# Shaping a nanobody against a thioredoxin domain-containing protein

The target is a thioredoxin domain-containing protein: MQVHLYSSSFCGACTATRAVIDQAAALVSNVDITEVNVAVHPEAAERADITATPTVVIENTAGEQVFRAEGVPTINQVLTSLALAL

The starting nanobody, numbered sequentially along its chain, is: QVQLVETGGGLVQPGGSLRLSCAASGFTGEIYIEGWARQVPGKGLEWVSYIDSDGFTFYQSSVKGRFTISRDNAKSTVYLQMNSLKPEDTAVYYCARIVISLDSLGRLRLGKYWGQGTQVTVSS

A model of the two together, with the target as the first chain:
């Protein structure tokens, strides 16, 4: 399963989101985390229709989105999304 | 004893609407999702929509804008309003609940519960 974090530099909400993702991933095996800085990779952000940072997208192994949200997600939201992806 | 009971499936013409209901009983726990998955003929099981214990909702991209999930906590019932139905929505729809907890060793524990399924057929 894959977790995509779309972030920007010097972003406190992005730092908080990274911490939540790391905490949830420690409880679940086989999680691939990819962080995309939207200023460094604007074309990837545009293809994913990213309009705010942080944005978190979670996909199962088939590439199906099971979660997408802007802002800092709760640990429960990330855990339930990872459980859906299993 | 934990139960999930679906109702509301049936045969409908393209462009029509159906409302699925899922009555839940016997569940405990604070962290959960409840929602709908479907088994399309010839394909695997896929998530359609869910609502979590905090009220966050999610929709698969193919149904977003056409389907609406809602919950009545007083009745312990989750609804899926399906509008603008297409032949590709033909599937067995399963009510589902996932309960998440940590055991005494801090390990993640999942309880996955499924209803019996209700057939939805979209055909002229």
């Amino acid at each position: 399963m894959q977790v995509h974090l779309y972030s920007s530099s010097f972003c406190g909400a992005c730092t908080a989101t990274r911490a939540v993702i790391d905490q949830a991933a420690a409880l679940v095996s086989n999680v691939d985390i990819t962080e995309v800085n939207v200023a460094v990779h604007p074309e990837a952000a545009e293809r994913a229709d990213i309009t705010a940072t942080p944005t978190v997208v979670i996909e199962n192994t088939a590439g199906e989105q099971v979660f997408r949200a802007e802002g800092v997600p709760t640990i429960n939201q990330v855990l339930t999304s990872l459980a859906l992806a299993l | 004893q934990v139960q999930l009971v679906e109702t509301g499936g049936g045969l409908v013409q393209p462009g029509g609407s159906l409302r699925l209901s899922c009555a839940a009983s016997g569940f405990t726990g604070e962290i959960y999702i409840e929602g709908w998955a479907r088994q399309v003929p010839g394909k695997g099981l896929e998530w359609v929509s869910y609502i979590d214990s905090d009220g966050f909702t999610f929709y698969q991209s193919s149904v977003k804008g056409r389907f609406t999930i809602s919950r009545d906590n007083a009745k312990s019932t989750v609804y899926l309003q399906m509008n603008s139905l297409k032949p590709e929505d033909t599937a067995v729809y399963y009510c589902a609940r996932i309960v998440i907890s940590l055991d005494s060793l801090g390990r993640l524990r999942l309880g996955k519960y499924w209803g019996q399924g209700t057939q939805v057929t979209v055909s002229s």

All structures here are computed, and each change in binding reflects how a prediction rates that variant's interface, with nothing measured.

## Side chains across the binding loops

What happens when the nanobody takes I to D at position 31, in CDR1, together with K to F at position 112, in CDR3? The pair is predicted to impair binding, so the starting design remains the reference, the best design so far. In it, I31 rests against the target's N76, while K112 only grazes the target's A83 and L86. The variant cannot be placed on the target reliably, and either the new negative charge or the lost lysine could be responsible.

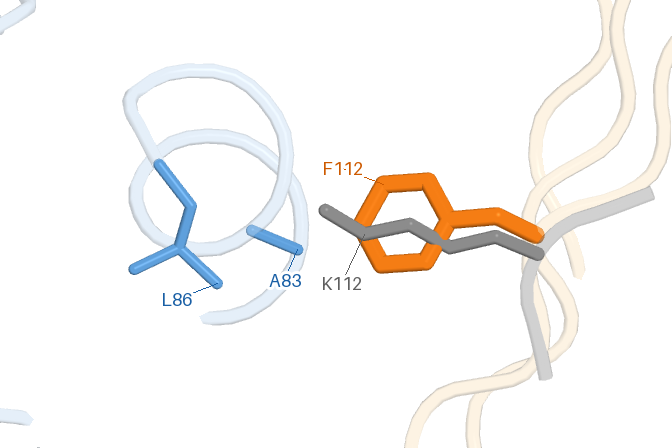
K to F at position 112 is shown near the target's A83 and L86, with the old side chain gray, the new one orange and target residues blue. Only one of the repeated predictions is pictured each time, with dashes for its possible hydrogen bonds; the discussion ignores those that don't recur across predictions.

How does F to V at position 58, in CDR2, fare alongside K to I at position 112? This is a predicted loss, and neither mutation is kept. The ring of F58 lies along the target's Q65, V66 and F67, where a loop runs into a strand. Valine may be too short to cover that stretch, but the variant has no dependable modelled position, and the lysine changes too.

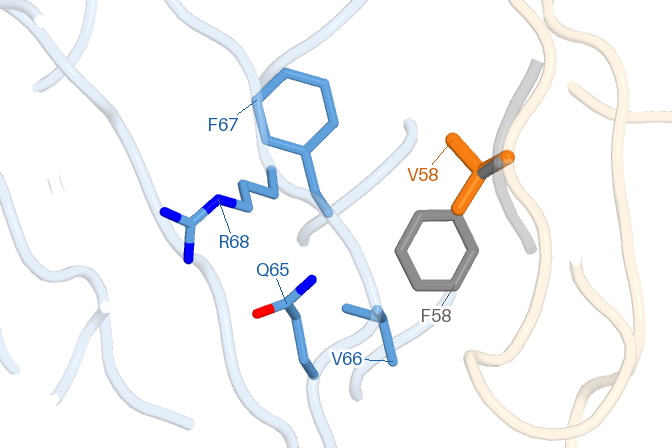
F to V at position 58 is shown beside the target's Q65, V66, F67 and R68.

What of two conservative mutations in CDR3, I to V at position 100 and L to I at position 102? Together they are expected to help, and this design becomes the reference. I100 sits against the target's helical residues L79 and T80, whereas V100 keeps only T80. L102 leans on the target's L27, which I102 merely brushes. Lighter contact does not itself explain a gain, though the loop may settle differently: in the new reference, the binder's K112 hydrogen-bonds to the target's backbone at A83 and L86.

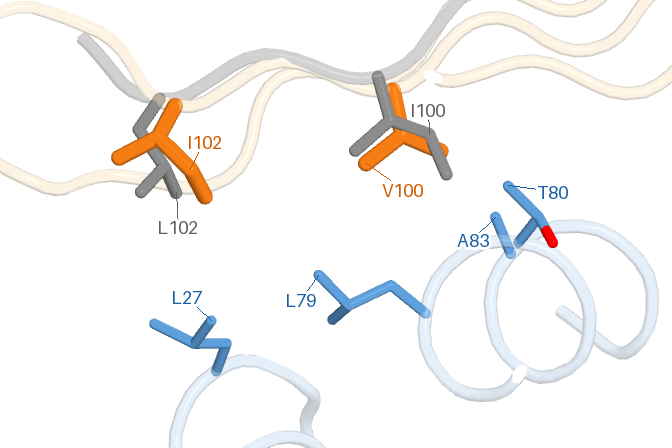
I to V at position 100 and L to I at position 102 appear with the target's L27, L79, T80 and A83.

## Around the target's C-terminal end

Does D to N at position 52, in CDR2, change anything when paired with K to A at position 112? It is predicted to be harmful, and the reference stands. D52 skims the target's Q77, and N52 skims N76 and T80 as well. Alanine has no side-chain donor to replace the lysine's backbone bonds and makes no lasting contact. Elsewhere, the binder's Y50 gains a hydrogen bond to the target's S81, while I31 loses its packing against the target's N76. The missing lysine bonds are a plausible cause, although this round does not isolate them.

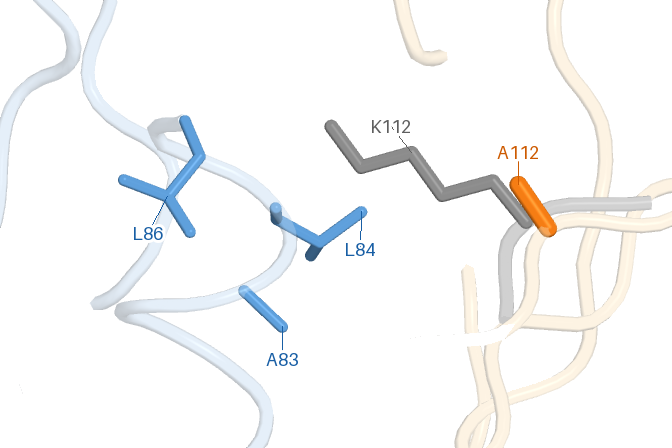
K to A at position 112 is drawn with the target's A83, L84 and L86.

And K to F at position 112 on its own? The result is a large predicted loss, so lysine stays. Its amine can donate hydrogen bonds to the target's backbone at A83 and L86, around the end of a helix, where carbonyl oxygens often lack partners. A phenyl ring cannot do this, and no convincing complex emerges. With only one mutation involved, the likely lesson is that this spot favors a long, positively charged donor.

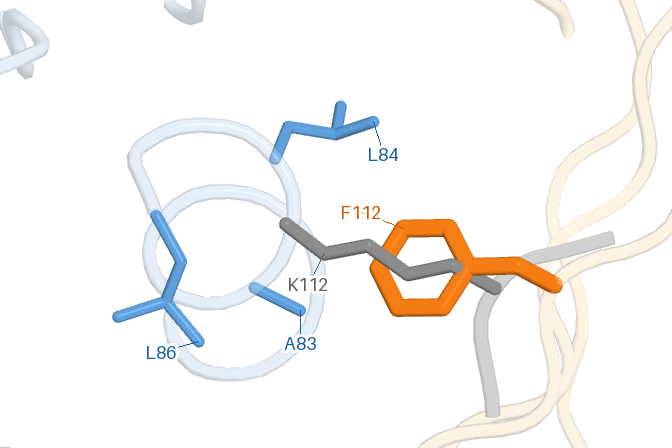
K to F at position 112 is drawn with the target's A83, L84 and L86.

## CDR1 and CDR2 along the strand and helix

Suppose two side chains turn polar, with I to T at position 31 and F to Q at position 58: what follows? The combination is expected to hurt badly and is dropped. In the reference, I31 meets the target's N76, and F58 covers the target's V66 and F67. The variant's placement is uncertain. Giving up nonpolar surface at both sites may be the trouble, but their shares cannot be separated.

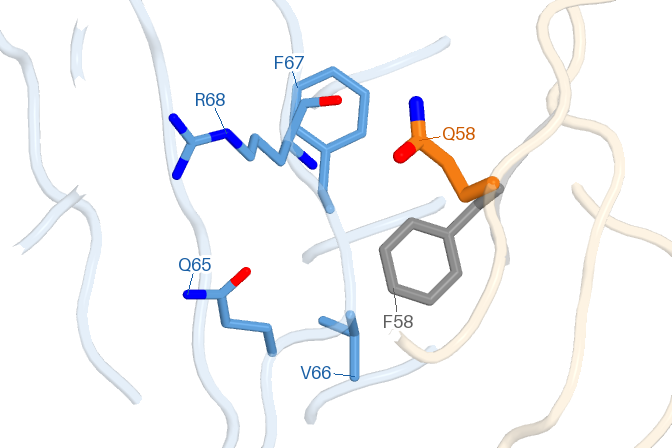
F to Q at position 58, with the variant laid onto the earlier design's pose, is shown by the target's Q65, V66, F67 and R68.

What if the same sites take close relatives, I to V at position 31 and F to Y at position 58? These too are predicted to impair binding severely, leaving the reference unchanged. Valine offers the target's N76 one carbon fewer, and tyrosine adds a hydroxyl to the ring that lies on the target's V66 and F67. No reliable arrangement is found, which suggests that at least one of these sites is sensitive to small changes.

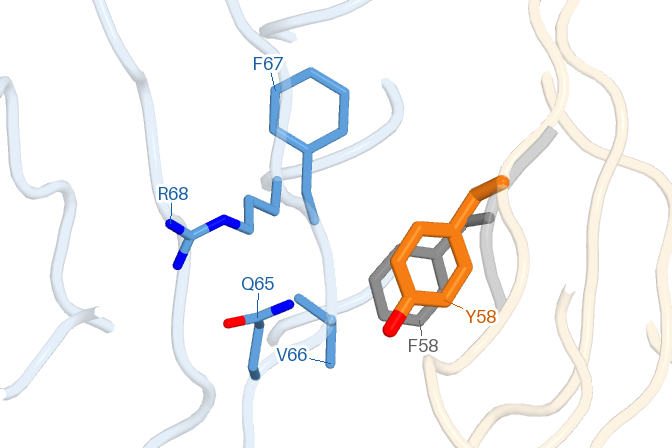
F to Y at position 58 appears beside the target's Q65, V66, F67 and R68.

How does CDR1 respond to G to F at position 29 with I to A at position 33? A loss is predicted, and both mutations are set aside. G29 has no persistent contact, while I33 presses on the target's T80 and L84. Replacing glycine can restrict a loop's shape, and alanine removes packing surface. Without a trustworthy structure of the variant, neither can be singled out.

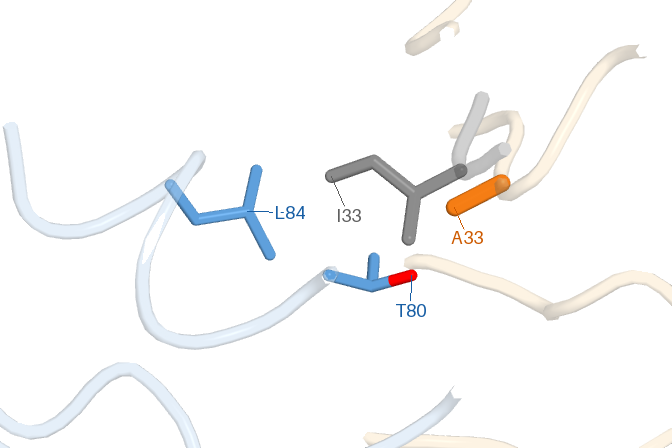
I to A at position 33 is shown facing the target's T80 and L84.

What comes of removing a single hydroxyl in CDR2, through Y to F at position 50? The mutation is predicted to be very harmful, so tyrosine is retained. Y50 does two jobs, hydrogen-bonding to the backbone of the target's V66 and resting its ring on the target's L84. Phenylalanine keeps the ring, yet the nanobody no longer finds a well-defined position. The hydroxyl's bond therefore seems to anchor CDR2 to the strand.

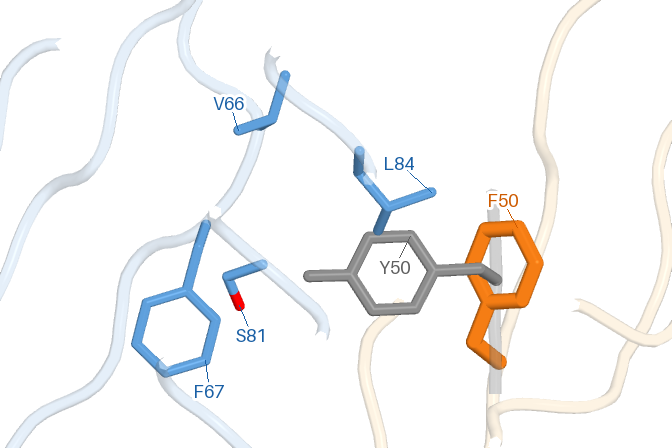
Y to F at position 50 is shown among the target's V66, F67, S81 and L84.

## The face of the C-terminal helix

Where does L to V at position 110, in CDR3, lead? It brings a large predicted gain and is carried into the new reference. Both side chains sit against the target's A83, so the visible differences lie elsewhere: the binder's Y50 gains a hydrogen bond to the target's S81, and K112 gains one to the backbone of the target's L84. A shorter side chain may let the nanobody seat more closely on the helix while keeping its own nonpolar contact.

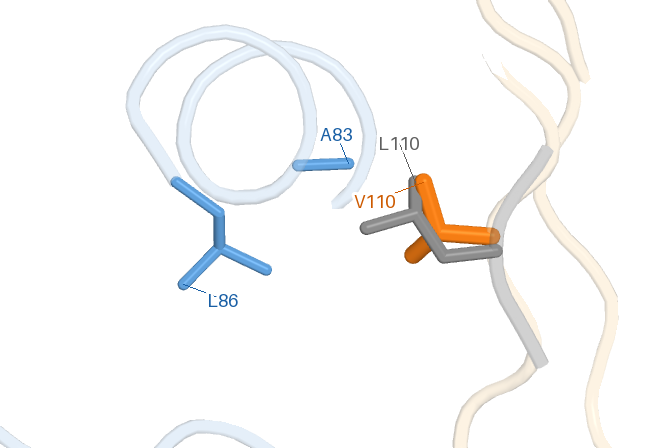
L to V at position 110 is drawn next to the target's A83 and L86.

What is the effect of I to L at position 31 plus R to W at position 107, in CDR3? The pair is expected to hurt and is not kept. L31 reaches the target's T80 as well as N76, and W107 lies on the target's L27, V28 and S29, where arginine has no stable contact. The binder's L108 gains a backbone hydrogen bond with the target's L27 and packing against V28, and the binder's V100 reaches the target's A83. However, K112 loses its bond to that same A83. A broader interface is not necessarily a better one, perhaps because new contacts pull existing ones out of line.

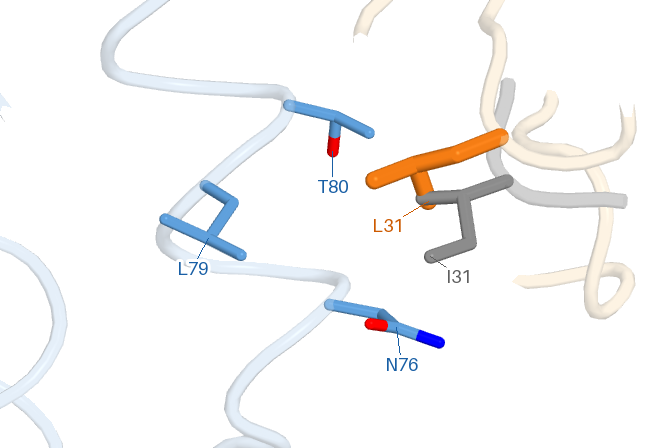
I to L at position 31 appears with the target's N76, L79 and T80.

How about trading a charge for a hydrocarbon, with D to L at position 52? This is predicted to impair binding sharply, and aspartate stays. Leucine presses on the target's Q77, which D52 only grazes, but the target's A83 loses both its packing with the binder's I98 and its hydrogen bond from K112. Nonpolar bulk beside a polar residue near one end of the helix may shift the nanobody away from the other end.

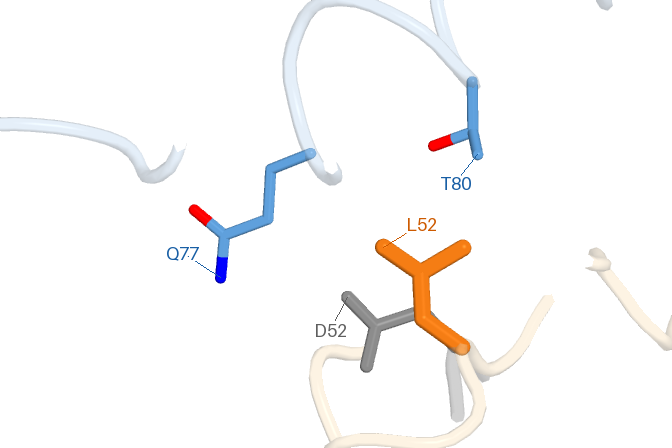
D to L at position 52 is shown near the target's Q77 and T80.

What does I to A at position 33 do when its partner is E to M at position 34, also in CDR1? This pairing is predicted to improve binding and becomes the reference. A33 only brushes the target's T80 and L84, which I33 covers, and neither E34 nor M34 holds a contact with the target. The binder's D54 gains a hydrogen bond to the target's T74, while the bonds from Y50 to the target's S81 and from K112 to the target's L84 disappear. These contacts do not clearly explain the gain. The same alanine is part of a predicted loss beside F29, so the accompanying mutation or the background evidently matters.

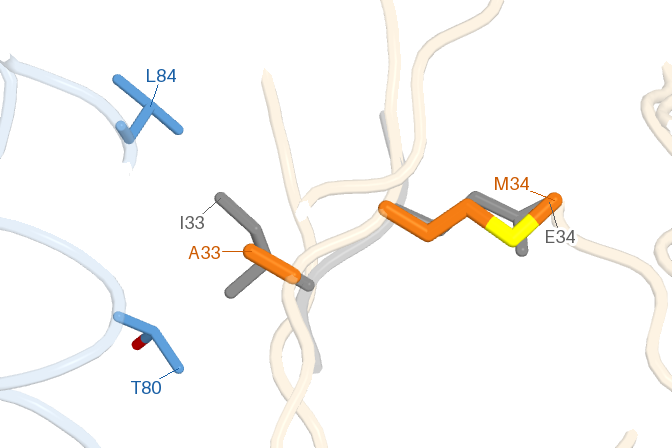
I to A at position 33 and E to M at position 34 are drawn with the target's T80 and L84.

## The CDR2 rings and the CDR3 side of the interface

What follows from F to N at position 56, in CDR2, combined with L to Y at position 108, in CDR3? The predicted loss is large, and the reference holds. F56 spans the target's strand residues F67 and A69 and its helical Q77, while L108 rests on the target's L27. The variant shrinks one side chain and enlarges the other, making both more polar, and it cannot be positioned with any certainty.

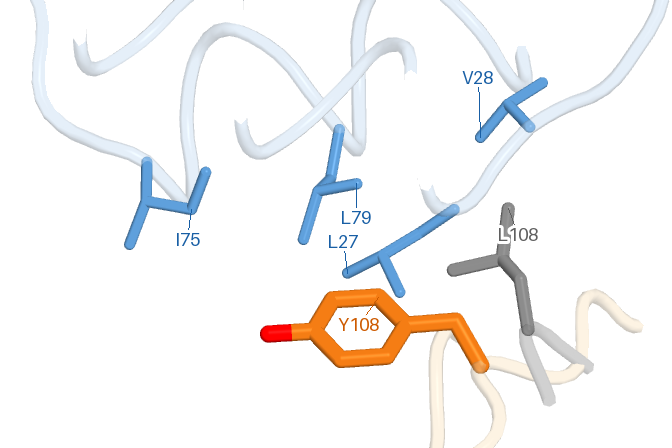
L to Y at position 108 is shown with the target's L27, V28, I75 and L79.

How does F to N at position 56 behave alone? It is expected to hurt, though less than the pair, and is also discarded. N56 still meets the target's Q77 but gives up F67 and A69, and the binder's D54 loses its bond to the target's T74. The ring appears useful as a bridge between strand and helix. The comparison also suggests that Y108 adds harm in the previous round.

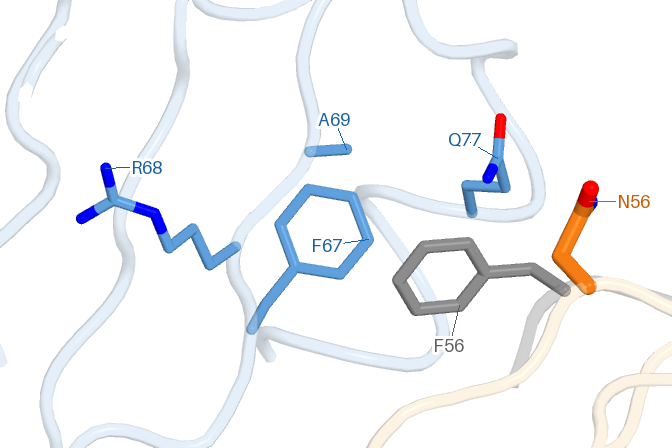
F to N at position 56 appears with the target's F67, R68, A69 and Q77.

What difference does V to L at position 100 make? Leucine is predicted to be harmful, so valine remains. V100 touches the target's T80, and L100 extends to the target's L79 too, as the original isoleucine does. The contacts alone do not explain the loss, but both comparisons at this position fit a preference for the smaller side chain.

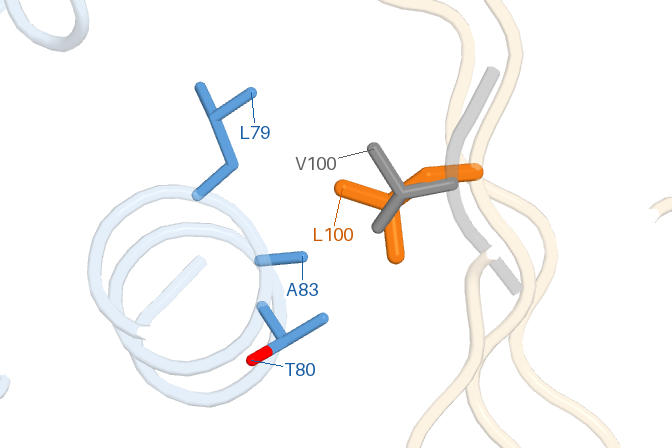
V to L at position 100 is drawn against the target's L79, T80 and A83.

What happens with F to Y at position 58 and K to W at position 112? Together they are expected to hurt greatly, and neither is adopted. Tyrosine adds a polar group where F58 lies along the target's Q65, V66 and F67. Tryptophan removes the amine that bonds to the target's backbone at A83 and L86. The complex has no reliable geometry, and although the lysine's loss could account for that, tyrosine is never tested alone.

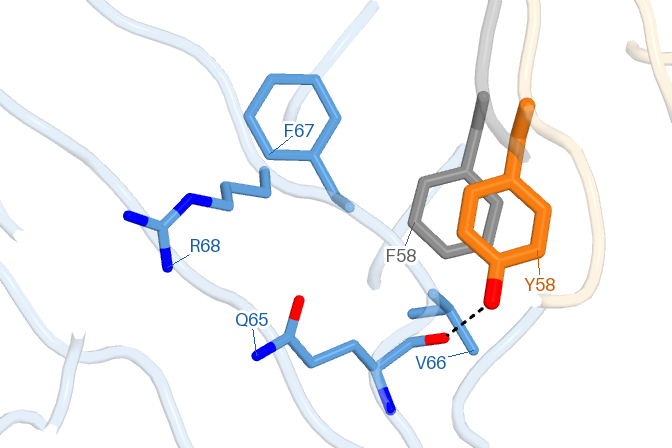
F to Y at position 58 is shown along the target's Q65, V66, F67 and R68.

## The whole interface

The best design carries I to A at position 33, E to M at position 34, I to V at position 100, L to I at position 102 and L to V at position 110. Its interface is modelled with confidence, and it represents a large predicted gain over the start.

Its sequence is: QVQLVETGGGLVQPGGSLRLSCAASGFTGEIYAMGWARQVPGKGLEWVSYIDSDGFTFYQSSVKGRFTISRDNAKSTVYLQMNSLKPEDTAVYYCARIVVSIDSLGRLRVGKYWGQGTQVTVSS

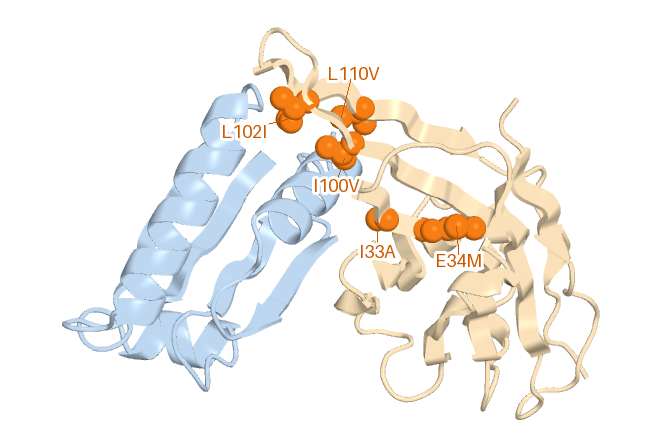
The final complex shows the target in pale blue and the binder in pale orange, with side chains that differ from the start as orange spheres.

Along the target's strand, the predictions favor aromatic side chains. The binder's Y50 supplies a hydroxyl for the backbone of the target's V66, F56 bridges the target's F67, A69 and Q77, and F58 covers the target's Q65 to F67. Single mutations support the first two, while the case for F58, like that for I31 against the target's N76, rests on paired mutations. The binder's framework W47, at the target's E64 and L84, and its D54, at the target's T74, also take part but are never varied.

Along the target's helix, the predictions favor compact nonpolar residues, with valines at binder positions 100 and 110 meeting the target's T80 and A83. The binder's I98 adds packing on the target's A83 and L84, and its L108 covers the target's L27. At the helix end, they favor lysine at binder position 112, bonded to the target's backbone.

They disfavor removing that amine, the Y50 hydroxyl or the F56 ring, and placing leucine at binder position 52 or 100. Added bulk deserves caution here even when it makes new contacts, especially if the binder's existing hold on the target's A83 loosens.